# Antibody edits against a DUF433 domain-containing protein from Terriglobia

Target sequence, whose residues carry no prefix: MSDSEEVARAITRDPETMHGVPVFSGTRVPVQTLFECIEGGDSLAEFLEGFPTVSSDLAIDALEEAKHLLLARTS

Starting antibody Fv, with heavy (H:) and light (L:) chains each numbered sequentially: VH: QVQLVQSGAEVKKPGASVKVSCKASGYTFTNYFISWVRQAPGQGIEWMGWINSKDGTTNYAQKVQGRVTMTTDRSTSTAYMDLRSLRSDDTAVYYCARMRYYKYLGIYYPLGIDVWGQGTTVTVSS VL: DVVMTQSPLSLPVTLGQPASISCRSSQSLEDELGQTNLNWFQQRPGQSPRRLIYKVPYRASGVPDRFSGSGSGTDFTLKISRVEAEDVGFYYCMQDGQLPLTFGGGTKVEIK

Folding the sequences together gives this model.
Amino acid sequence: MSDSEEVARAITRDPETMHGVPVFSGTRVPVQTLFECIEGGDSLAEFLEGFPTVSSDLAIDALEEAKHLLLARTS
Amino acid sequence: QVQLVQSGAEVKKPGASVKVSCKASGYTFTNYFISWVRQAPGQGIEWMGWINSKDGTTNYAQKVQGRVTMTTDRSTSTAYMDLRSLRSDDTAVYYCARMRYYKYLGIYYPLGIDVWGQGTTVTVSS
Amino acid sequence: DVVMTQSPLSLPVTLGQPASISCRSSQSLEDELGQTNLNWFQQRPGQSPRRLIYKVPYRASGVPDRFSGSGSGTDFTLKISRVEAEDVGFYYCMQDGQLPLTFGGGTKVEIK
């Protein structure tokens, strides 16, 4: 399954949702919020409690995509 | 295991000040806000304000603005609420409460009050 | 300020029977994230409040599943499917969608 397909399932962009920022699929929660919460010291479990429309699978898929992009980086 | 333990009961005269402490344990103190609320005898619950335990930023309810100062001591994981110029209608049980928040585009948003202290009774009488 | 109105003020209940408490807000509690910023707290006699429901309809950790929250927009309900003796006390709704945080006036639950 391609990386594009995984991103399409976990993360969506819609100009009418949150001004077009990337959100977790099926929610209005920006993907950026996961990273800001973790940067602020939250565990993944604490993030999921605070944003209960986001499933564990969606959050893990987003983290895996970020990991994949970072590990593929050449700069 | 998350706990908020408050200082003991206080009896004060009108015009005095009271400072209530709230010692936090079982979590990373700087990751949460502390809200202060009060409940007068036989009355509902009134929010007094909150403090960001990381940077000390506060937001006070209008009714107590000018009479309240909220502070924290990160080295002891303790929050304080100082209420000045006490009046008889300040008689209440005062609670500290842990509040989650998230930050989005530079603005802090609440994610709820999840843990309450045991309460501190403040009685203001002549 | 968002005004929170609870009813009834007093709710006599029969053990083992269902009970419902109503809360109405003066404006919608839905936020931009599609979350409803309505919470329910229980305060047993002589104790501090404890969280039951947050961001309706989600149940807080450790809260028995006989407690459920429902509603959207401005109208909300807390239900207890089978009342137990330990459920006696005051119940408060609270909104945390905007400052100041505001609470309903409370509902006293007591056994008939």

All structures and binding outcomes here come from computer prediction, not from measurement.

## L:K55L

What happens when L:Lys55 in CDR-L2, which only grazes the target's Gly50 and Pro52, becomes leucine?

The mutant is predicted to bind more tightly than the starting design and becomes the parent, the design on which further edits are made. Leucine rests against Pro52, whose nonpolar ring probably suits it better than a charged lysine.

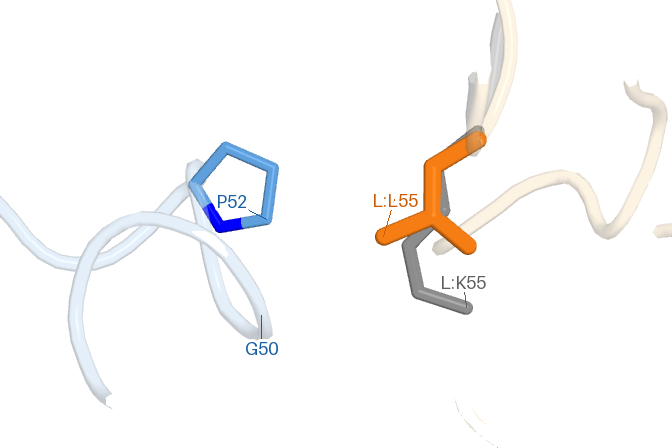
L:K55L near Gly50 and Pro52, with the old side chain gray, the new one orange and target residues blue. The close-ups each come from a single predicted structure, whose polar contacts are dashed; the text goes by what most predictions agree on, which may be fewer bonds.

## L:L33F

L:Leu33 in CDR-L1 lies against Met18, Val29 and Phe51. How does phenylalanine fare there?

Predicted binding is weaker, so the parent stays. The ring keeps Met18 and Val29 but trades Phe51 for Pro30, which may be a poor exchange with this parent's surrounding residues.

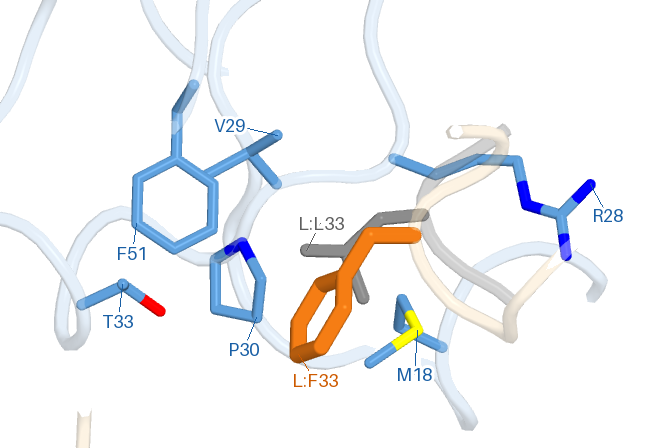
L:L33F with Met18, Arg28, Val29, Pro30, Thr33 and Phe51.

## H:Y32R, H:K103E, L:L33I and L:L55I

H:Tyr32 in CDR-H1 hydrogen-bonds to Glu46, and H:Lys103 in CDR-H3 brushes Glu36. L:Leu33 meets Met18, Val29 and Phe51, and L:Leu55 meets Pro52. What if they become arginine, glutamate and two isoleucines, respectively?

Together the edits are predicted to be harmless but no help, and none is kept. H:Arg32 forms a salt bridge with Asp42, H:Glu103 remains marginal, and the isoleucines hold similar ground, with Arg28 replacing Val29. H:Tyr102 gains hydrogen bonds to Thr33 and Glu36, while H:Arg100 loses its bridge to Glu49. Gains and losses may cancel.

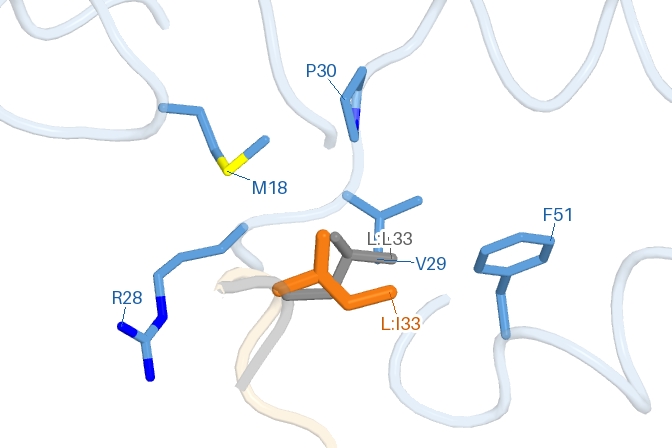
L:L33I with Met18, Arg28, Val29, Pro30 and Phe51.

## L:L55F

Can phenylalanine take the place of L:Leu55 against Pro52?

The edit is predicted to be harmful and is dropped. The ring reaches Gly50 as well as Pro52, and H:Tyr102 gains contacts with Thr33, Glu36 and Cys37. These additions do not explain the loss, though the rigid ring may fit less comfortably than leucine.

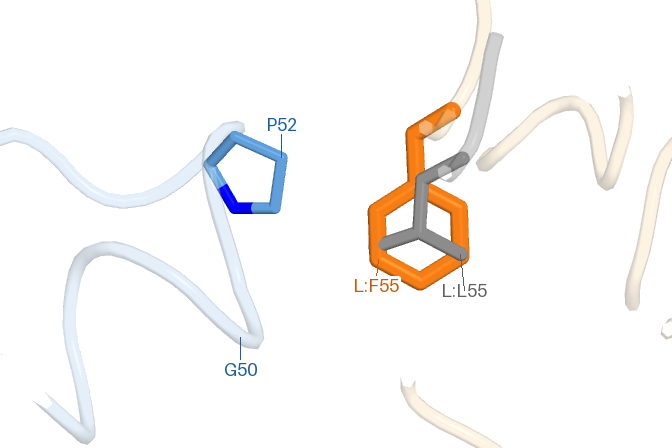
L:L55F beside Gly50 and Pro52.

## H:Y102F

H:Tyr102 in CDR-H3 leans on Phe51. What follows from removing its hydroxyl?

This mutant is predicted to bind far more weakly, and the parent is retained. It cannot be placed reliably on the target, so there are no new contacts to interpret. The hydroxyl has no steady hydrogen bond in the parent, leaving the drop unexplained.

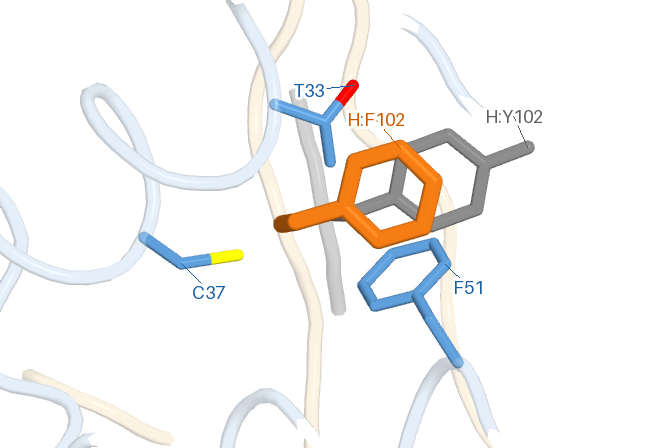
H:Y102F laid onto the parent's pose, with Thr33, Cys37 and Phe51.

## L:E32M

L:Glu32 in CDR-L1 hydrogen-bonds to Arg28 through its own backbone. What does methionine do here?

Predicted binding is essentially unchanged, and the edit is set aside. The backbone bond survives, as it needs no particular side chain, and methionine adds contact with Met18. H:Tyr104 gains hydrogen bonds to His19 and the Met18 backbone. Perhaps offsetting this, H:Tyr32 and H:Arg100 loosen their hold on Glu46 and Glu49.

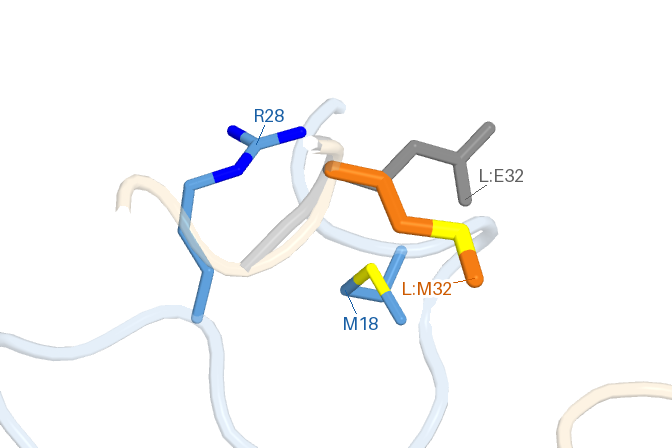
L:E32M beside Met18 and Arg28.

## H:Y102F, L:E32M, L:L33F and L:V56A

H:Tyr102 touches Phe51, L:Glu32 bonds to Arg28, and L:Leu33 meets Met18, Val29 and Phe51. What if their earlier edits are combined with alanine for L:Val56, a CDR-L2 residue with no lasting target contact?

The combination is predicted to bind more tightly and becomes the parent. H:Phe102 lies against Thr33 and Phe51, L:Met32 adds Met18 while keeping its backbone bond, and L:Phe33 covers Met18 and Pro30. L:Ala56 makes no steady contact. L:Gln35 gains a hydrogen bond to the Gly50 backbone, and L:Arg51 loses its salt bridge to Glu49.

None of the three repeated edits helped alone, and L:V56A is never tested separately, so the credit belongs to the set. Its nonpolar side chains may fit this largely hydrophobic patch only in combination.

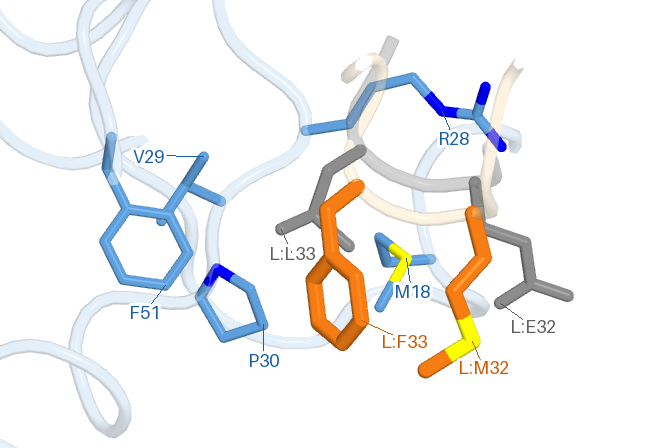
L:L33F and L:E32M with Met18, Arg28, Val29, Pro30 and Phe51.

## H:F102W and L:Y58N

H:Phe102 sits against Thr33 and Phe51, and L:Tyr58 in CDR-L2 against Pro52. How do tryptophan and asparagine compare?

The pair is predicted to be very harmful and is discarded. Both keep the same partners and L:Arg51 regains Glu49, but Gly50 loses its contacts with H:Leu111 and L:Gln35. Tryptophan's bulk may shift the interface, or asparagine may cover the proline poorly; the effects cannot be separated.

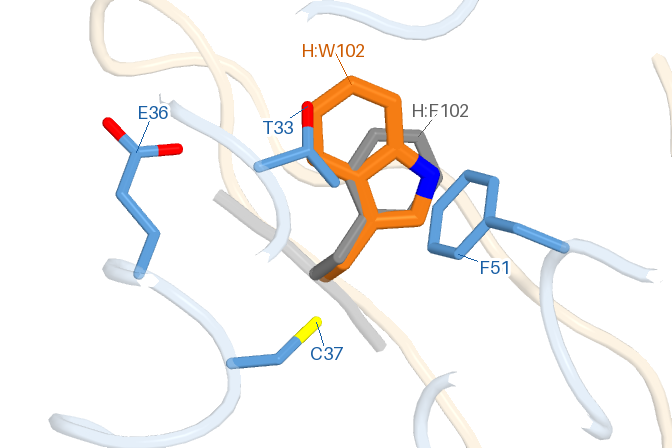
H:F102W with Thr33, Glu36, Cys37 and Phe51.

## H:L111A, L:F33I, L:G34Y and L:Y58R

H:Leu111 in CDR-H3 covers Gly50 and Phe51, L:Phe33 covers Met18 and Pro30, L:Gly34 skims Arg28, and L:Tyr58 meets Pro52. What comes of alanine, isoleucine, tyrosine and arginine in their respective places?

Far weaker binding is predicted, and the parent stands. No dependable bound arrangement emerges. Disturbing several nonpolar contacts while adding bulk at a glycine could be responsible, but no single edit can be blamed.

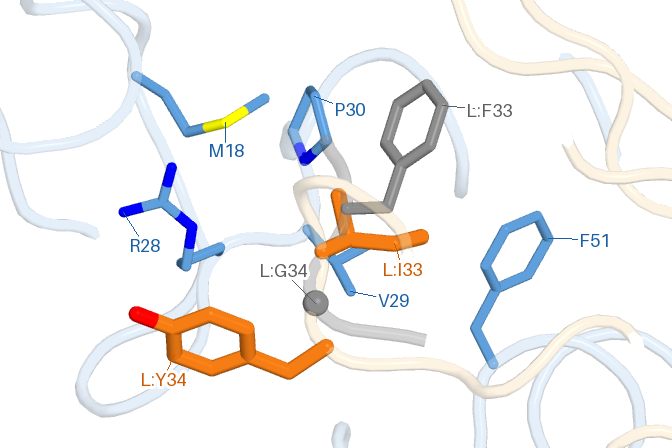
L:F33I and L:G34Y with Met18, Arg28, Val29, Pro30 and Phe51.

## L:L55V

How does valine compare with L:Leu55 against Pro52?

The mutant is predicted to bind more weakly, so leucine stays. Valine still touches Pro52, but being shorter it probably covers less of it. With phenylalanine also unfavorable, this position appears to prefer a medium-sized aliphatic side chain.

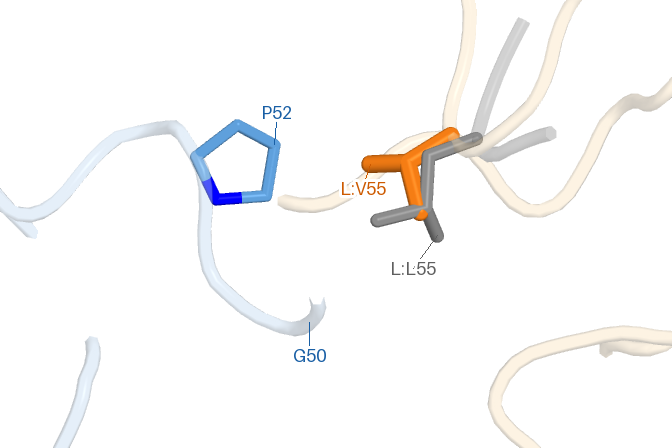
L:L55V beside Gly50 and Pro52.

## L:E30D and L:Y54R

L:Glu30 in CDR-L1 forms a salt bridge with Arg28. The framework residue L:Tyr54 lies along Glu49 and hydrogen-bonds to its backbone. What if they become aspartate and arginine?

These edits are predicted to be helpful, and the mutant is the new parent. The shorter L:Asp30 has no steady target contact. L:Arg54 preserves the tyrosine's interactions and adds a salt bridge to Glu49. A positive charge facing this acidic helix is the likelier source of the gain, although neither edit is tested alone.

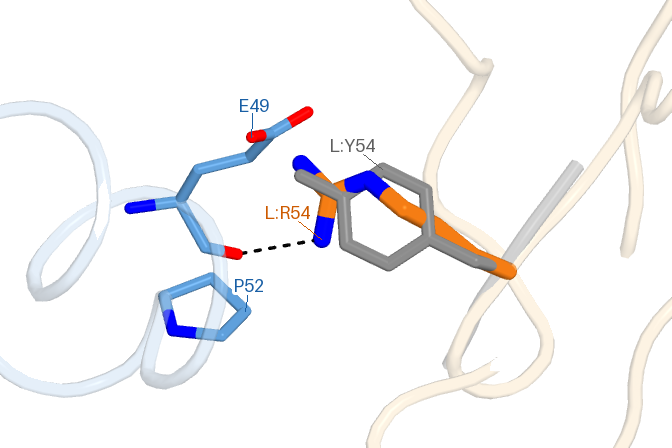
L:Y54R beside Glu49 and Pro52.

## L:F33A

L:Phe33 rests on Met18 and Pro30. What happens when it is cut back to alanine?

Binding is predicted to be much weaker, and phenylalanine is kept. Alanine only skims Met18, Arg28 and Val29, while H:Tyr104 shifts from Met18 to Gln32. A methyl group is probably too small to cover these nonpolar loop residues or to support the neighboring contacts.

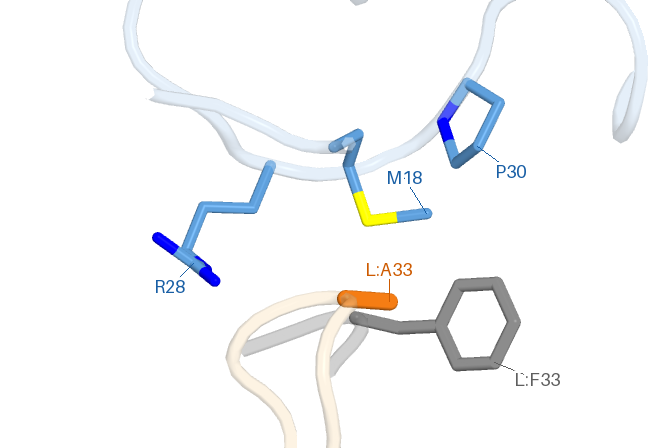
L:F33A with Met18, Arg28 and Pro30.

## H:Y104H and H:L111Y

In CDR-H3, H:Tyr104 lies on Met18 and Pro30, and H:Leu111 on Gly50 and Phe51. How do histidine and tyrosine fare in their places?

The mutant is predicted to bind far more weakly and is not carried forward. Histidine makes only glancing contacts, and H:Tyr111 keeps Gly50 but loses Phe51. L:Phe33 moves from Met18 toward Val29 and Phe51, and H:Phe102 leaves Thr33. The pair seems to unsettle the whole hydrophobic cluster, with each edit's share unknown.

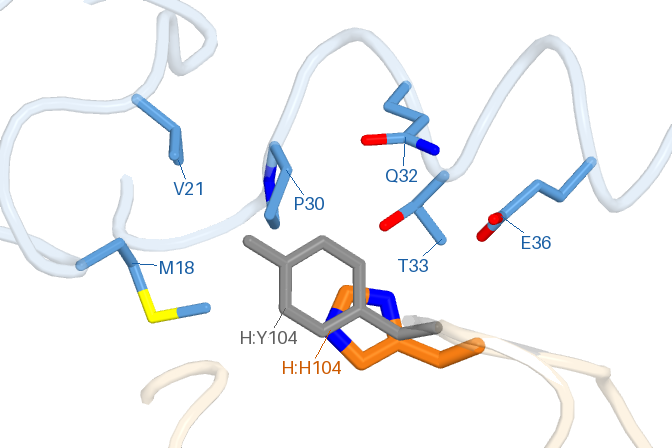
H:Y104H with Met18, Val21, Pro30, Gln32, Thr33 and Glu36.

## H:Y104L

Can leucine stand in for H:Tyr104 against Met18 and Pro30?

The change is predicted to be harmful, so tyrosine remains. Leucine keeps Pro30 but meets Gln32 instead of Met18. Being nonpolar is apparently not enough, and spanning Met18 and Pro30 may take tyrosine's length and broad ring.

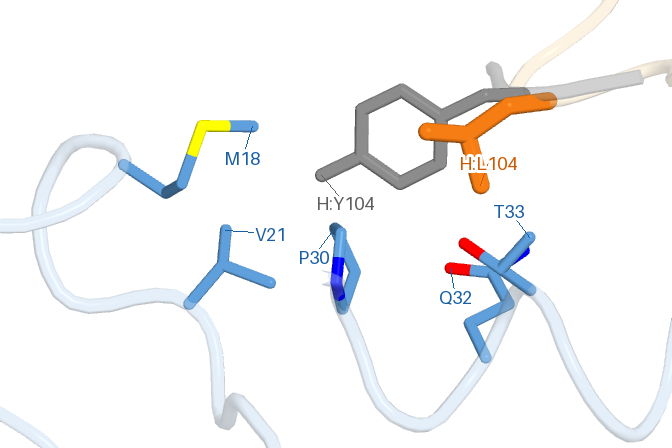
H:Y104L with Met18, Val21, Pro30, Gln32 and Thr33.

## H:R100L

H:Arg100 in CDR-H3 forms salt bridges with Asp42 and Glu49 and hydrogen-bonds to the Glu46 backbone. What does leucine do in this position?

Predicted binding falls sharply, and the parent is unchanged. Leucine finds no lasting partner, and a renewed bridge from L:Arg51 to Glu49 does not compensate. This acidic patch probably needs arginine's reach, charge and hydrogen-bond donors.

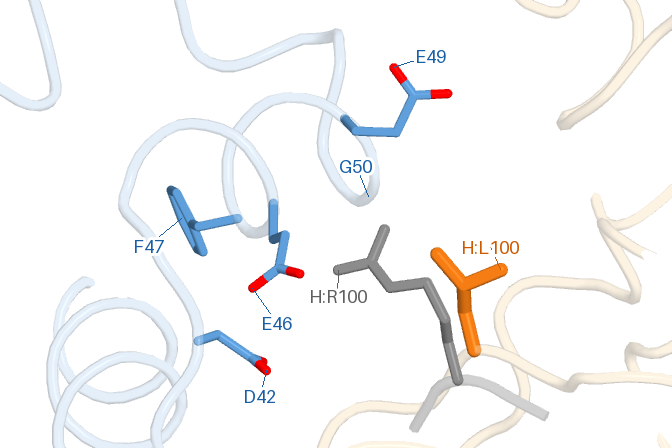
H:R100L with Asp42, Glu46, Phe47, Glu49 and Gly50.

## H:K54H

H:Lys54 in CDR-H2 has no steady contact with the target. Does histidine change anything?

The edit is predicted to be harmless, with no gain, and is not adopted. Histidine does not engage the target either, so the position probably lies outside the working interface.

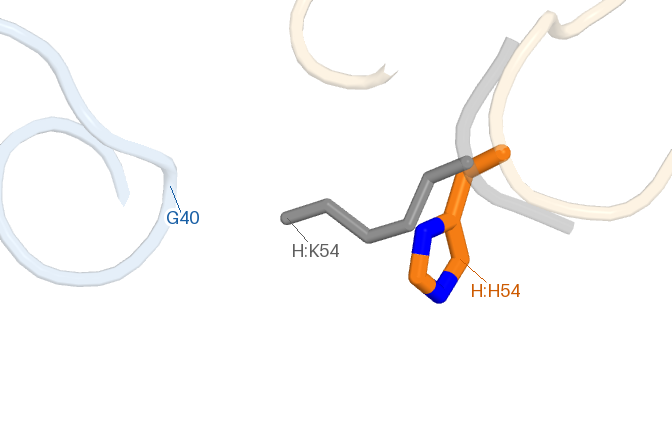
H:K54H near Gly40.

## H:F102V and L:M32F

H:Phe102 contacts Thr33 and Phe51, while L:Met32 touches Met18 and bonds through its backbone to Arg28. What if they become valine and phenylalanine?

Weaker binding is predicted, and both edits are dropped. L:Phe32 keeps methionine's contacts, while H:Val102 keeps Phe51 but swaps Thr33 for Cys37. H:Tyr104 and L:Phe33 slide from Met18 toward Thr33, and H:Leu111 loses Gly50. The neighbors may be filling space left by the smaller valine, though either edit could drive the shift.

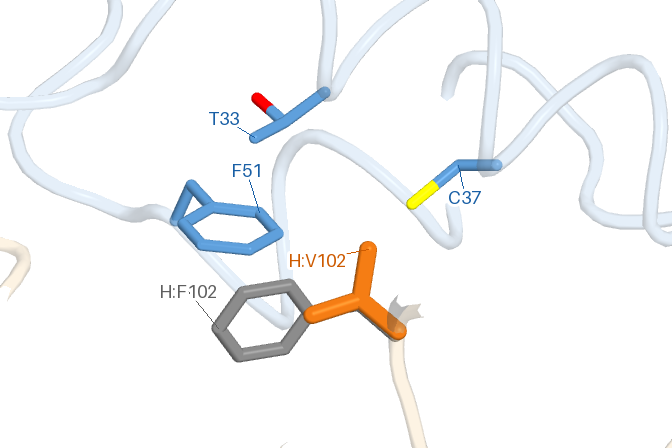
H:F102V with Thr33, Cys37 and Phe51.

## H:R100F and H:Y104N

H:Arg100 engages Asp42, Glu46 and Glu49, and H:Tyr104 covers Met18 and Pro30. How do phenylalanine and asparagine perform there?

The pair is predicted to be severely harmful and is rejected. The mutant has no trustworthy placement on the target. Losing both the charge and the tyrosine ring is a plausible cause, consistent with the leucine mutants at each position.

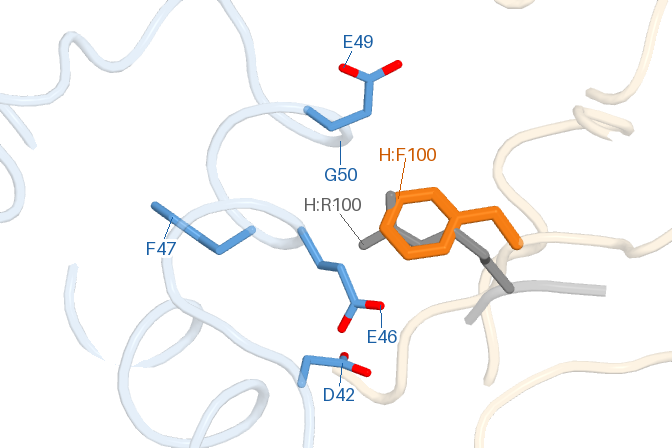
H:R100F with Asp42, Glu46, Phe47, Glu49 and Gly50.

## The final design

Which design comes out best?

It is the last parent, carrying H:Y102F, L:E30D, L:E32M, L:L33F, L:Y54R, L:K55L and L:V56A. It is predicted to bind far more tightly than the starting design, and its interface is modelled with confidence.

Final sequence: VH: QVQLVQSGAEVKKPGASVKVSCKASGYTFTNYFISWVRQAPGQGIEWMGWINSKDGTTNYAQKVQGRVTMTTDRSTSTAYMDLRSLRSDDTAVYYCARMRYFKYLGIYYPLGIDVWGQGTTVTVSS VL: DVVMTQSPLSLPVTLGQPASISCRSSQSLDDMFGQTNLNWFQQRPGQSPRRLIRLAPYRASGVPDRFSGSGSGTDFTLKISRVEAEDVGFYYCMQDGQLPLTFGGGTKVEIK

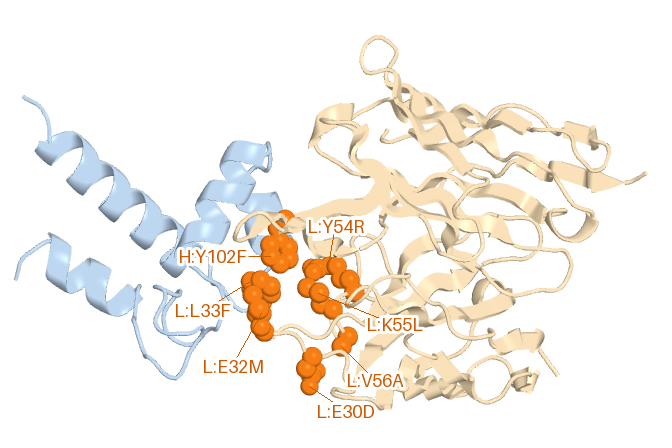
The final complex, with the target pale blue, the binder pale orange and side chains that differ from the start as orange spheres.

## What does this target want from a binder?

At the acidic patch of Asp42, Glu46 and Glu49, the predictions favor long, positively charged hydrogen-bond donors. H:Arg100 has the clearest support, and L:Arg54 arrives as part of a helpful pair. H:Tyr32 adds a hydrogen bond to Glu46.

Across Met18, Pro30, Thr33 and Phe51, they favor a closely fitted hydrophobic cluster: H:Tyr104, H:Phe102, H:Leu111, L:Met32 and L:Phe33. These positions appear interdependent, since both phenylalanines are unfavorable as single edits yet belong to a favorable combination.

At Pro52, they favor the medium-sized L:Leu55, with L:Tyr58 alongside. Hydrogen bonds from L:Gln35 to the Gly50 backbone and from the L:Met32 backbone to Arg28 complete the interface.

The predictions argue against a nonpolar residue in place of H:Arg100, against cutting L:Phe33 to alanine or shrinking H:Tyr104, and against lysine, valine or phenylalanine in place of L:Leu55. Mutants that replace H:Leu111 or L:Tyr58 also fare poorly in the predictions, though always in the company of other edits.